The target is fatty acid binding protein 1-B.1 from Danio.

Target sequence: MPFSGKFELEKYEGWEEFMTAIGHQELLKKANDGKTQFEIQENGNDYCLTTRSGGKVLNNSFTIGQDTEIQMLSGDKVKTVVHKDGQKLKAALGNITLTWELLDENTLLITLSTADNVAYKRFSKRVA

Starting nanobody, numbered sequentially along the chain: QVQLVETGGGLVQPGGSLRLSCTASGFTSSYNTQTWYRQAPGKQRELVAVIYVREGDTNYTDSVRGRFTISRDNTKNMVYLQMNSLKPEDTAVYYCNVFLNPSWGQGTQVTVSS

Backbone model:
Amino acid sequence: MPFSGKFELEKYEGWEEFMTAIGHQELLKKANDGKTQFEIQENGNDYCLTTRSGGKVLNNSFTIGQDTEIQMLSGDKVKTVVHKDGQKLKAALGNITLTWELLDENTLLITLSTADNVAYKRFSKRVA
Amino acid sequence: QVQLVETGGGLVQPGGSLRLSCTASGFTSSYNTQTWYRQAPGKQRELVAVIYVREGDTNYTDSVRGRFTISRDNTKNMVYLQMNSLKPEDTAVYYCNVFLNPSWGQGTQVTVSS
Repeated sequence: MPFSGKFELEKYEGWEEFMTAIGHQELLKKANDGKTQFEIQENGNDYCLTTRSGGKVLNNSFTIGQDTEIQMLSGDKVKTVVHKDGQKLKAALGNITLTWELLDENTLLITLSTADNVAYKRFSKRVA
Repeated sequence: QVQLVETGGGLVQPGGSLRLSCTASGFTSSYNTQTWYRQAPGKQRELVAVIYVREGDTNYTDSVRGRFTISRDNTKNMVYLQMNSLKPEDTAVYYCNVFLNPSWGQGTQVTVSS
């Protein structure tokens, strides 16, 4: 199953619990600005991710296993490396783990989790 | 590793004012999001104010909107919280932080008492 495609956020779980666990409630005010669209372009180990939310467009590009800097919708930039772990993409954002996983041909799961397994899960459906 | 030092707390009467200061050092990432939180006895730490440094945008929890002002001095790498019209309900330890940093400073005590 290729990652390439366009996805729209369908539902999410654990938002309030996750933000409380990490102590950064300021993100609660930005979590639900309307529809979120996510586009992935995968070419070998090269990825281009486009997030469209609340009228903002965020672009990130990385190559698996190479140093990169991921820009968040907040304007913060986090140095990391994206790894492929089985059929998942994973990156560390400090003590937070970010993953992207295709659950099936049409369902993209993006998860933020703490070391204590408190998780914020975003389920998006493929629309193209 | 980010180091956070909060100062400026104290005892003040209702209706009074205080200005809190936050010094952050040891940046390893480019932080844009800077915050003030507070924790009253027996309660969870709660967001008070946020500033997005490059944009200058700010936001506040409803209970302090119009009374508190977050600001930043980019030349000194300092963040301030100006607190006006203080109420007993504002009594708490105040903490600053930066984007996703799981570590907290010692905070600064604000006590509003008649």

All structures and outcomes here are computed predictions, and none has been checked by experiment.

The first trial, Y52F+N59H, is predicted to impair binding. In the starting design, CDR2 Tyr52 rests against the target's Lys30, while Asn59 only grazes target Lys29. Removing the tyrosine hydroxyl and adding an imidazole leaves no reliably placed complex, so we cannot see which change is responsible. The starting sequence remains the working design.

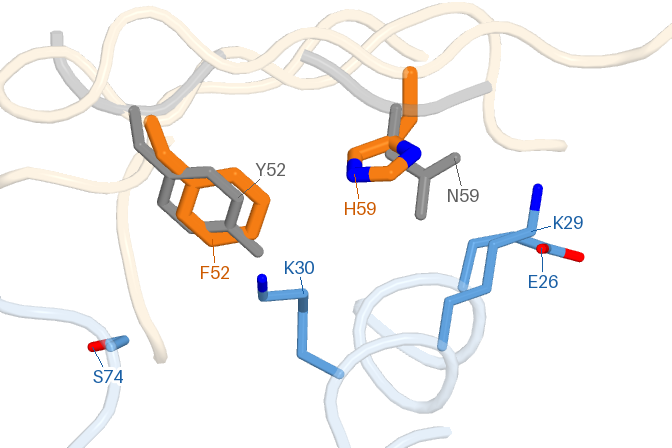
Y52F+N59H near target Glu26, Lys29, Lys30 and Ser74, with old side chains in gray, new ones in orange and target residues in blue. In every panel, a dashed line is a polar contact in that particular model; the description keeps to bonds found in a majority of the models.

N32T+T33R, in CDR1, is expected to hurt. The binder's Asn32 hydrogen-bonds to the backbone of target Ser74 and lies along Gly75 and Asp76, and Thr33 bonds to Asp76 through both backbone and side chain. An arginine might seem a good partner for that aspartate, but the mutant has no dependable pose. The pair probably disturbs a close polar fit.

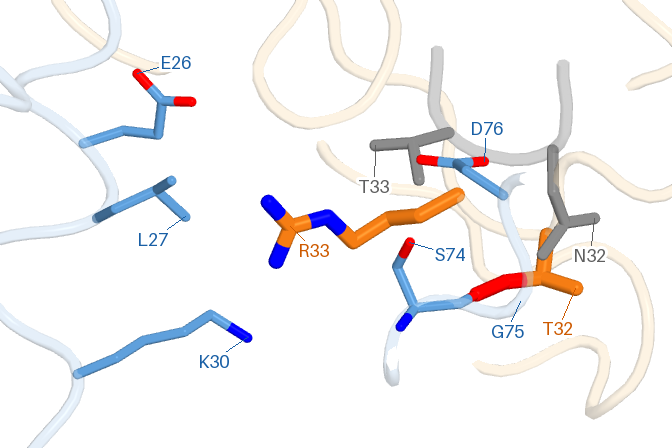
N32T+T33R beside target Ser74, Gly75 and Asp76.

With N32R alone, the modelled interface deteriorates, and the binder's position becomes uncertain. This isolates Asn32. Its compact amide can reach the target backbone at Ser74 while its own backbone bonds to Asp76, an arrangement that a long, charged side chain presumably cannot preserve.

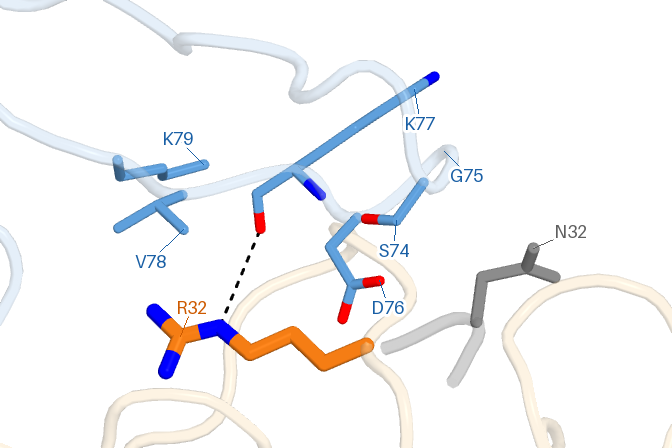
N32R alongside target residues Ser74 through Lys79.

F99K is computed to be unfavorable. Phe99, in CDR3, contacts the target's Leu27, Met72, Ser74, Asp76 and Val78, a largely nonpolar patch. Lysine gives up the broad ring and brings a charge that is costly to bury. No convincing complex emerges, which suggests that the phenylalanine is an anchor.

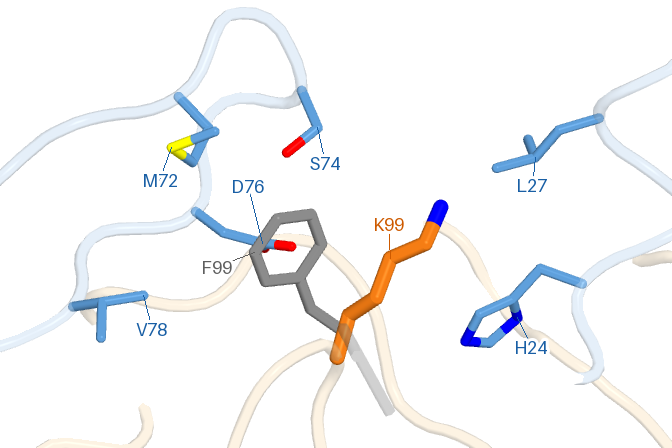
F99K among target His24, Leu27, Met72, Ser74, Asp76 and Val78.

R54L leaves predicted binding about the same. CDR2 Arg54 donates a hydrogen bond to the backbone of target Gly75, whereas leucine simply leans against that residue. The binder shifts, so that its Val50 meets target Leu27 and its Val53 meets Gly75 and Asp76. In exchange, Ser30 loses its backbone bond to target Lys77, and Asn32 lets go of Ser74 and Gly75. Gains and losses apparently cancel, and the mutation is not kept.

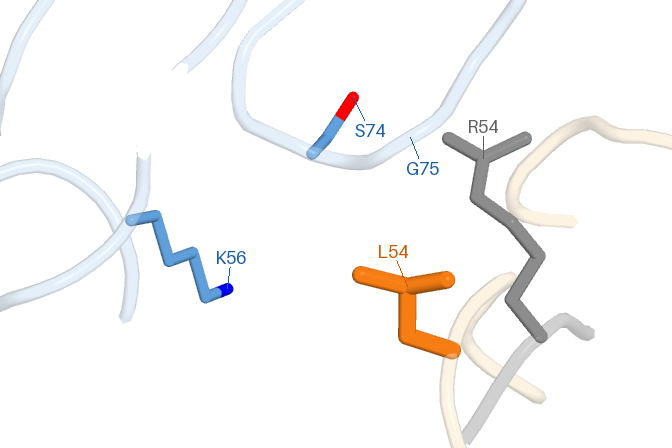
R54L near target Lys56, Ser74 and Gly75, with the old binder superposed on the new pose.

Q34M+R54N is computed to be roughly neutral. Neither glutamine nor methionine at binder position 34 holds a steady target contact, and Asn54 just brushes Gly75. The pose moves and sheds the same Ser30 and Asn32 contacts, while binder Ser29, Tyr52 and Val53 pick up target Lys77, Leu27 and Gly75, respectively. The Arg54 hydrogen bond seems replaceable, but the working design stays as it is.

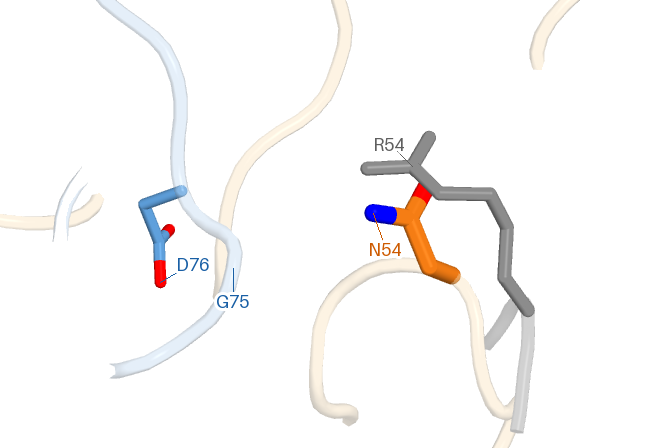
R54N next to target Gly75 and Asp76.

The N59G+F99M variant is predicted to bind worse, with no well-defined pose. Glycine removes a side chain that has only marginal contact with target Lys29. Methionine keeps position 99 hydrophobic, but trades a rigid ring for a flexible chain against target Leu27, Met72 and Val78. Shape may therefore matter as well as hydrophobicity, although the glycine could contribute by loosening CDR2.

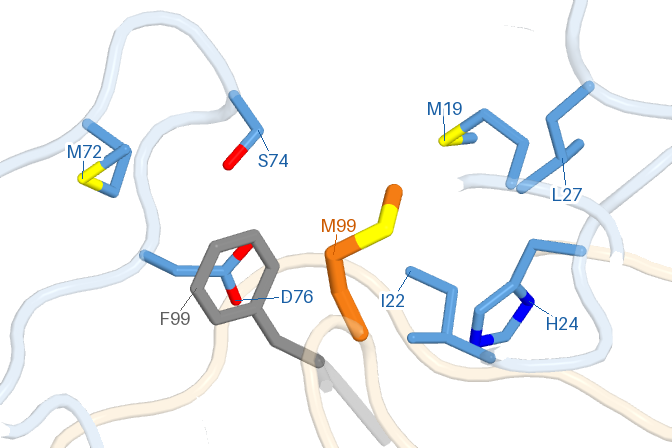
F99M with target Met19, Ile22, His24, Leu27, Met72, Ser74 and Asp76.

F99R+P102L is expected to hurt, and the complex cannot be placed with any certainty. Arginine brings a charge to the patch that Phe99 covers, much as lysine does. That could be explanation enough, so we learn little about leucine in place of CDR3 Pro102, which sits at the fringe of target Asn95.

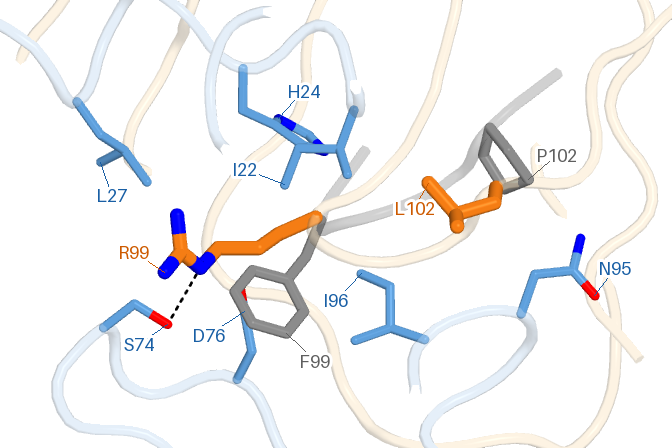
F99R+P102L near target Ile22, His24, Leu27, Ser74, Asp76, Asn95 and Ile96.

For Y52R, the prediction is essentially unchanged. The tyrosine's contact with target Lys30 gives way to a glancing one between arginine and target Ser74, and binder Asn101 loses its backbone hydrogen bond to target His24. The ring at position 52 appears dispensable, but the swap offers no advantage and is set aside.

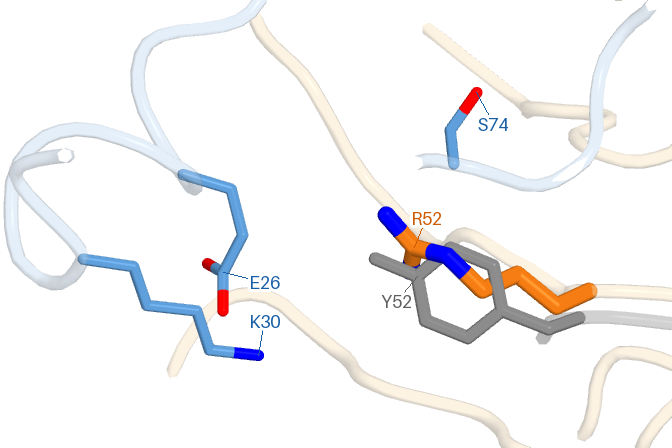
Y52R with target Glu26, Lys30 and Ser74.

Y52W+L100T is predicted to impair binding and yields no trustworthy pose. Tryptophan enlarges the ring beside target Lys30, and threonine shortens CDR3 Leu100, which lightly touches target Ile22, His24 and Leu27. Either a bulky indole or a more polar residue near this greasy surface could be at fault, and the trial does not separate them.

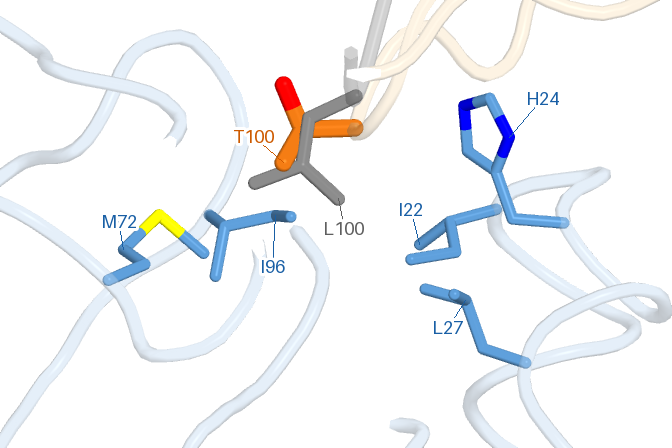
L100T facing target Ile22, His24, Leu27, Met72 and Ile96.

The modelled interface deteriorates with N32R+N97H, to the point that the docking is unresolved. Binder Asn97 originally lies against target His24, and Asn32 against Ser74 to Asp76. Since N32R is unfavorable by itself, we can say only that histidine at 97 does not rescue it.

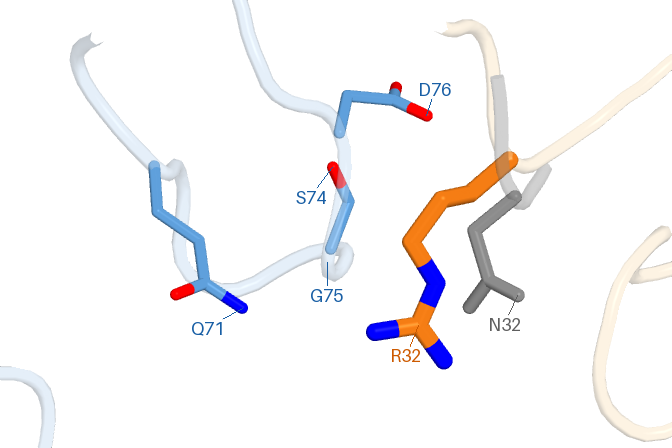
N32R near target Gln71, Ser74, Gly75 and Asp76.

Y31P+F99V is computed to be unfavorable, without a credible pose. Binder Tyr31 has little contact beyond a touch on target Asp76, but proline constrains the backbone right beside the hydrogen-bonding Ser30 and Asn32. Valine is probably too short to span target Leu27, Met72 and Val78 as Phe99 does. Both changes are plausible causes.

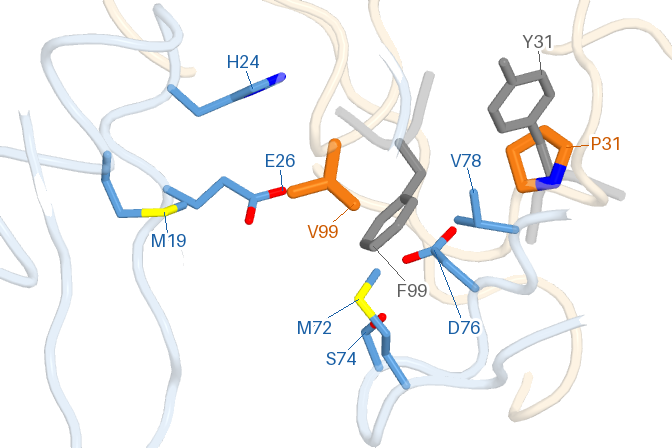
F99V+Y31P with target Met19, His24, Glu26, Met72, Ser74, Asp76 and Val78.

S30Y+P102I is predicted to improve binding. Binder Tyr30 keeps the serine's backbone-to-backbone hydrogen bond with target Lys77 and adds side-chain contact, as a flat ring can along a lysine's aliphatic stem. Ile102 settles against target Ile22 and Asn95, where proline only skims the latter. The binder's unchanged Phe27 also joins in, meeting target Val78 and Leu93 and pairing its backbone with Lys79. The benefit likely comes from this wider interface, though it cannot be assigned to either mutation. Both enter the working design.

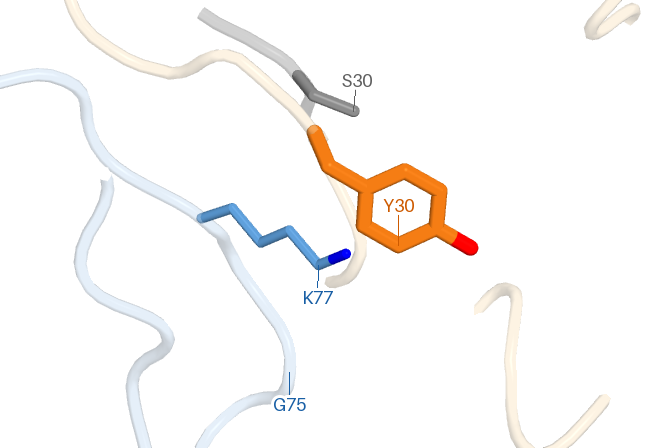
S30Y beside target Gly75 and Lys77.

Added to that design, T28Y is expected to help. CDR1 Thr28 makes only faint contact with target Asp76, Lys77 and Val78, while tyrosine reaches far enough to lie firmly against Asp76 and Val78. Binder Ser29 loses a hydrogen bond to the target's Lys77 backbone, and Leu100 draws back from target Phe18, but better coverage of the strand seems to outweigh both. This gain belongs to a single mutation, and Tyr28 is carried forward.

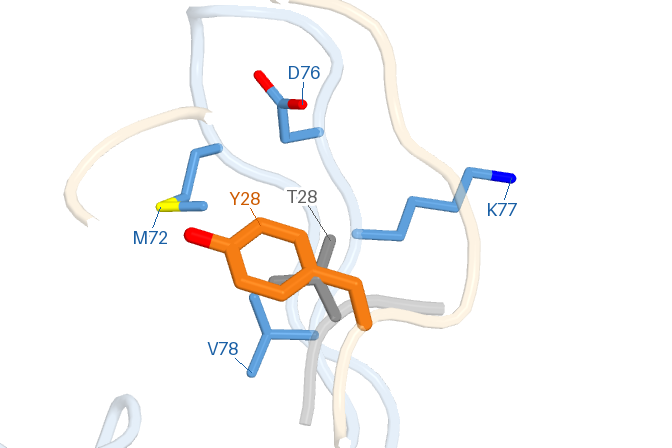
T28Y with target Met72, Asp76, Lys77 and Val78.

With T33I+L100Y on top, the modelled interface improves. Binder Ile33 gives up the threonine's side-chain hydrogen bond to target Asp76, but keeps the backbone bond and nestles against Ser74. Leu100 is only loosely in touch with target Phe18, Ile22, Met72, Ile96 and Leu112. Tyr100 instead fits against Met72, Ser74, Asp76, Leu93 and Ile96 and hydrogen-bonds to Ser74, so its ring and hydroxyl both suit this mixed surface.

Nearby binder residues adjust. Phe99 leaves target Met72 and Asp76 and gains Met19, Asn97 loses target His24 as the Val98 backbone bonds to it, and Tyr37 bonds to the target's Gly23 backbone. The contacts suggest a large role for Tyr100, but neither mutation is tried alone. Both join the working design.

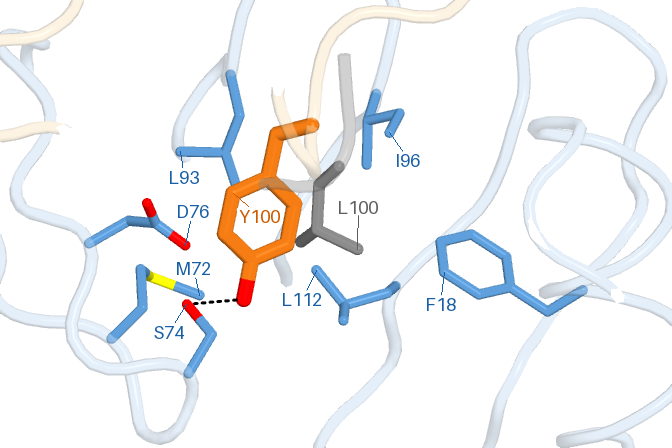
L100Y among target Phe18, Met72, Ser74, Asp76, Leu93, Ile96 and Leu112.

The best design overall thus carries T28Y+S30Y+T33I+L100Y+P102I. It is predicted to bind far better than the starting nanobody, and its interface is modelled with confidence.

Final sequence: QVQLVETGGGLVQPGGSLRLSCTASGFYSYYNIQTWYRQAPGKQRELVAVIYVREGDTNYTDSVRGRFTISRDNTKNMVYLQMNSLKPEDTAVYYCNVFYNISWGQGTQVTVSS

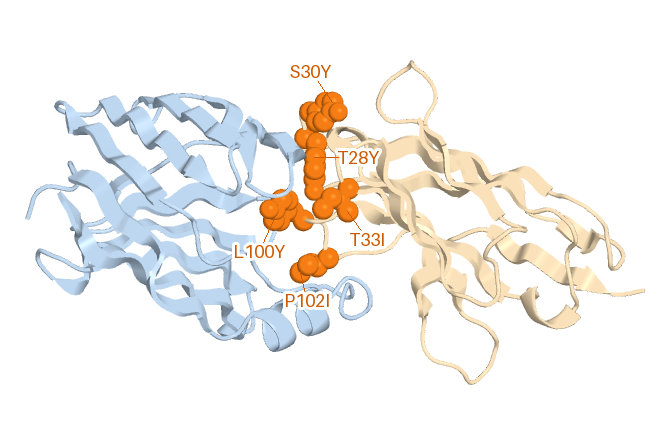
The whole final complex, with the target in pale blue, the binder in pale orange and the side chains that differ from the start as orange spheres.

For this target, the predictions favor a CDR1 that runs along the stretch from Ser74 to Lys79, with backbone hydrogen bonds from binder positions 27, 29, 30, 32 and 33. Aromatic side chains at 27, 28 and 30 cover target Asp76, Lys77, Val78 and Leu93. Position 32 is best left as a compact asparagine, while 33 accommodates isoleucine.

In CDR3, they favor phenylalanine at 99 against target Met19, His24 and Leu27, tyrosine at 100 reaching Met72, Leu93, Ile96 and the polar Ser74, and isoleucine at 102 beside Ile22 and Asn95. Binder Tyr37, Leu47, Val50 and the Val98 backbone hold the target loop from Gly23 to Leu27.

CDR2 positions 52 and 54 tolerate some changes but give no predicted gain, although Arg54 ends up near the like-charged target Lys77. The clearest things to avoid are arginine at 32 and a positive charge at 99, and every variant lacking Phe99 is predicted to bind worse. The computed gains come with larger hydrophobic or aromatic side chains at lightly engaged positions, with the backbone pairing preserved.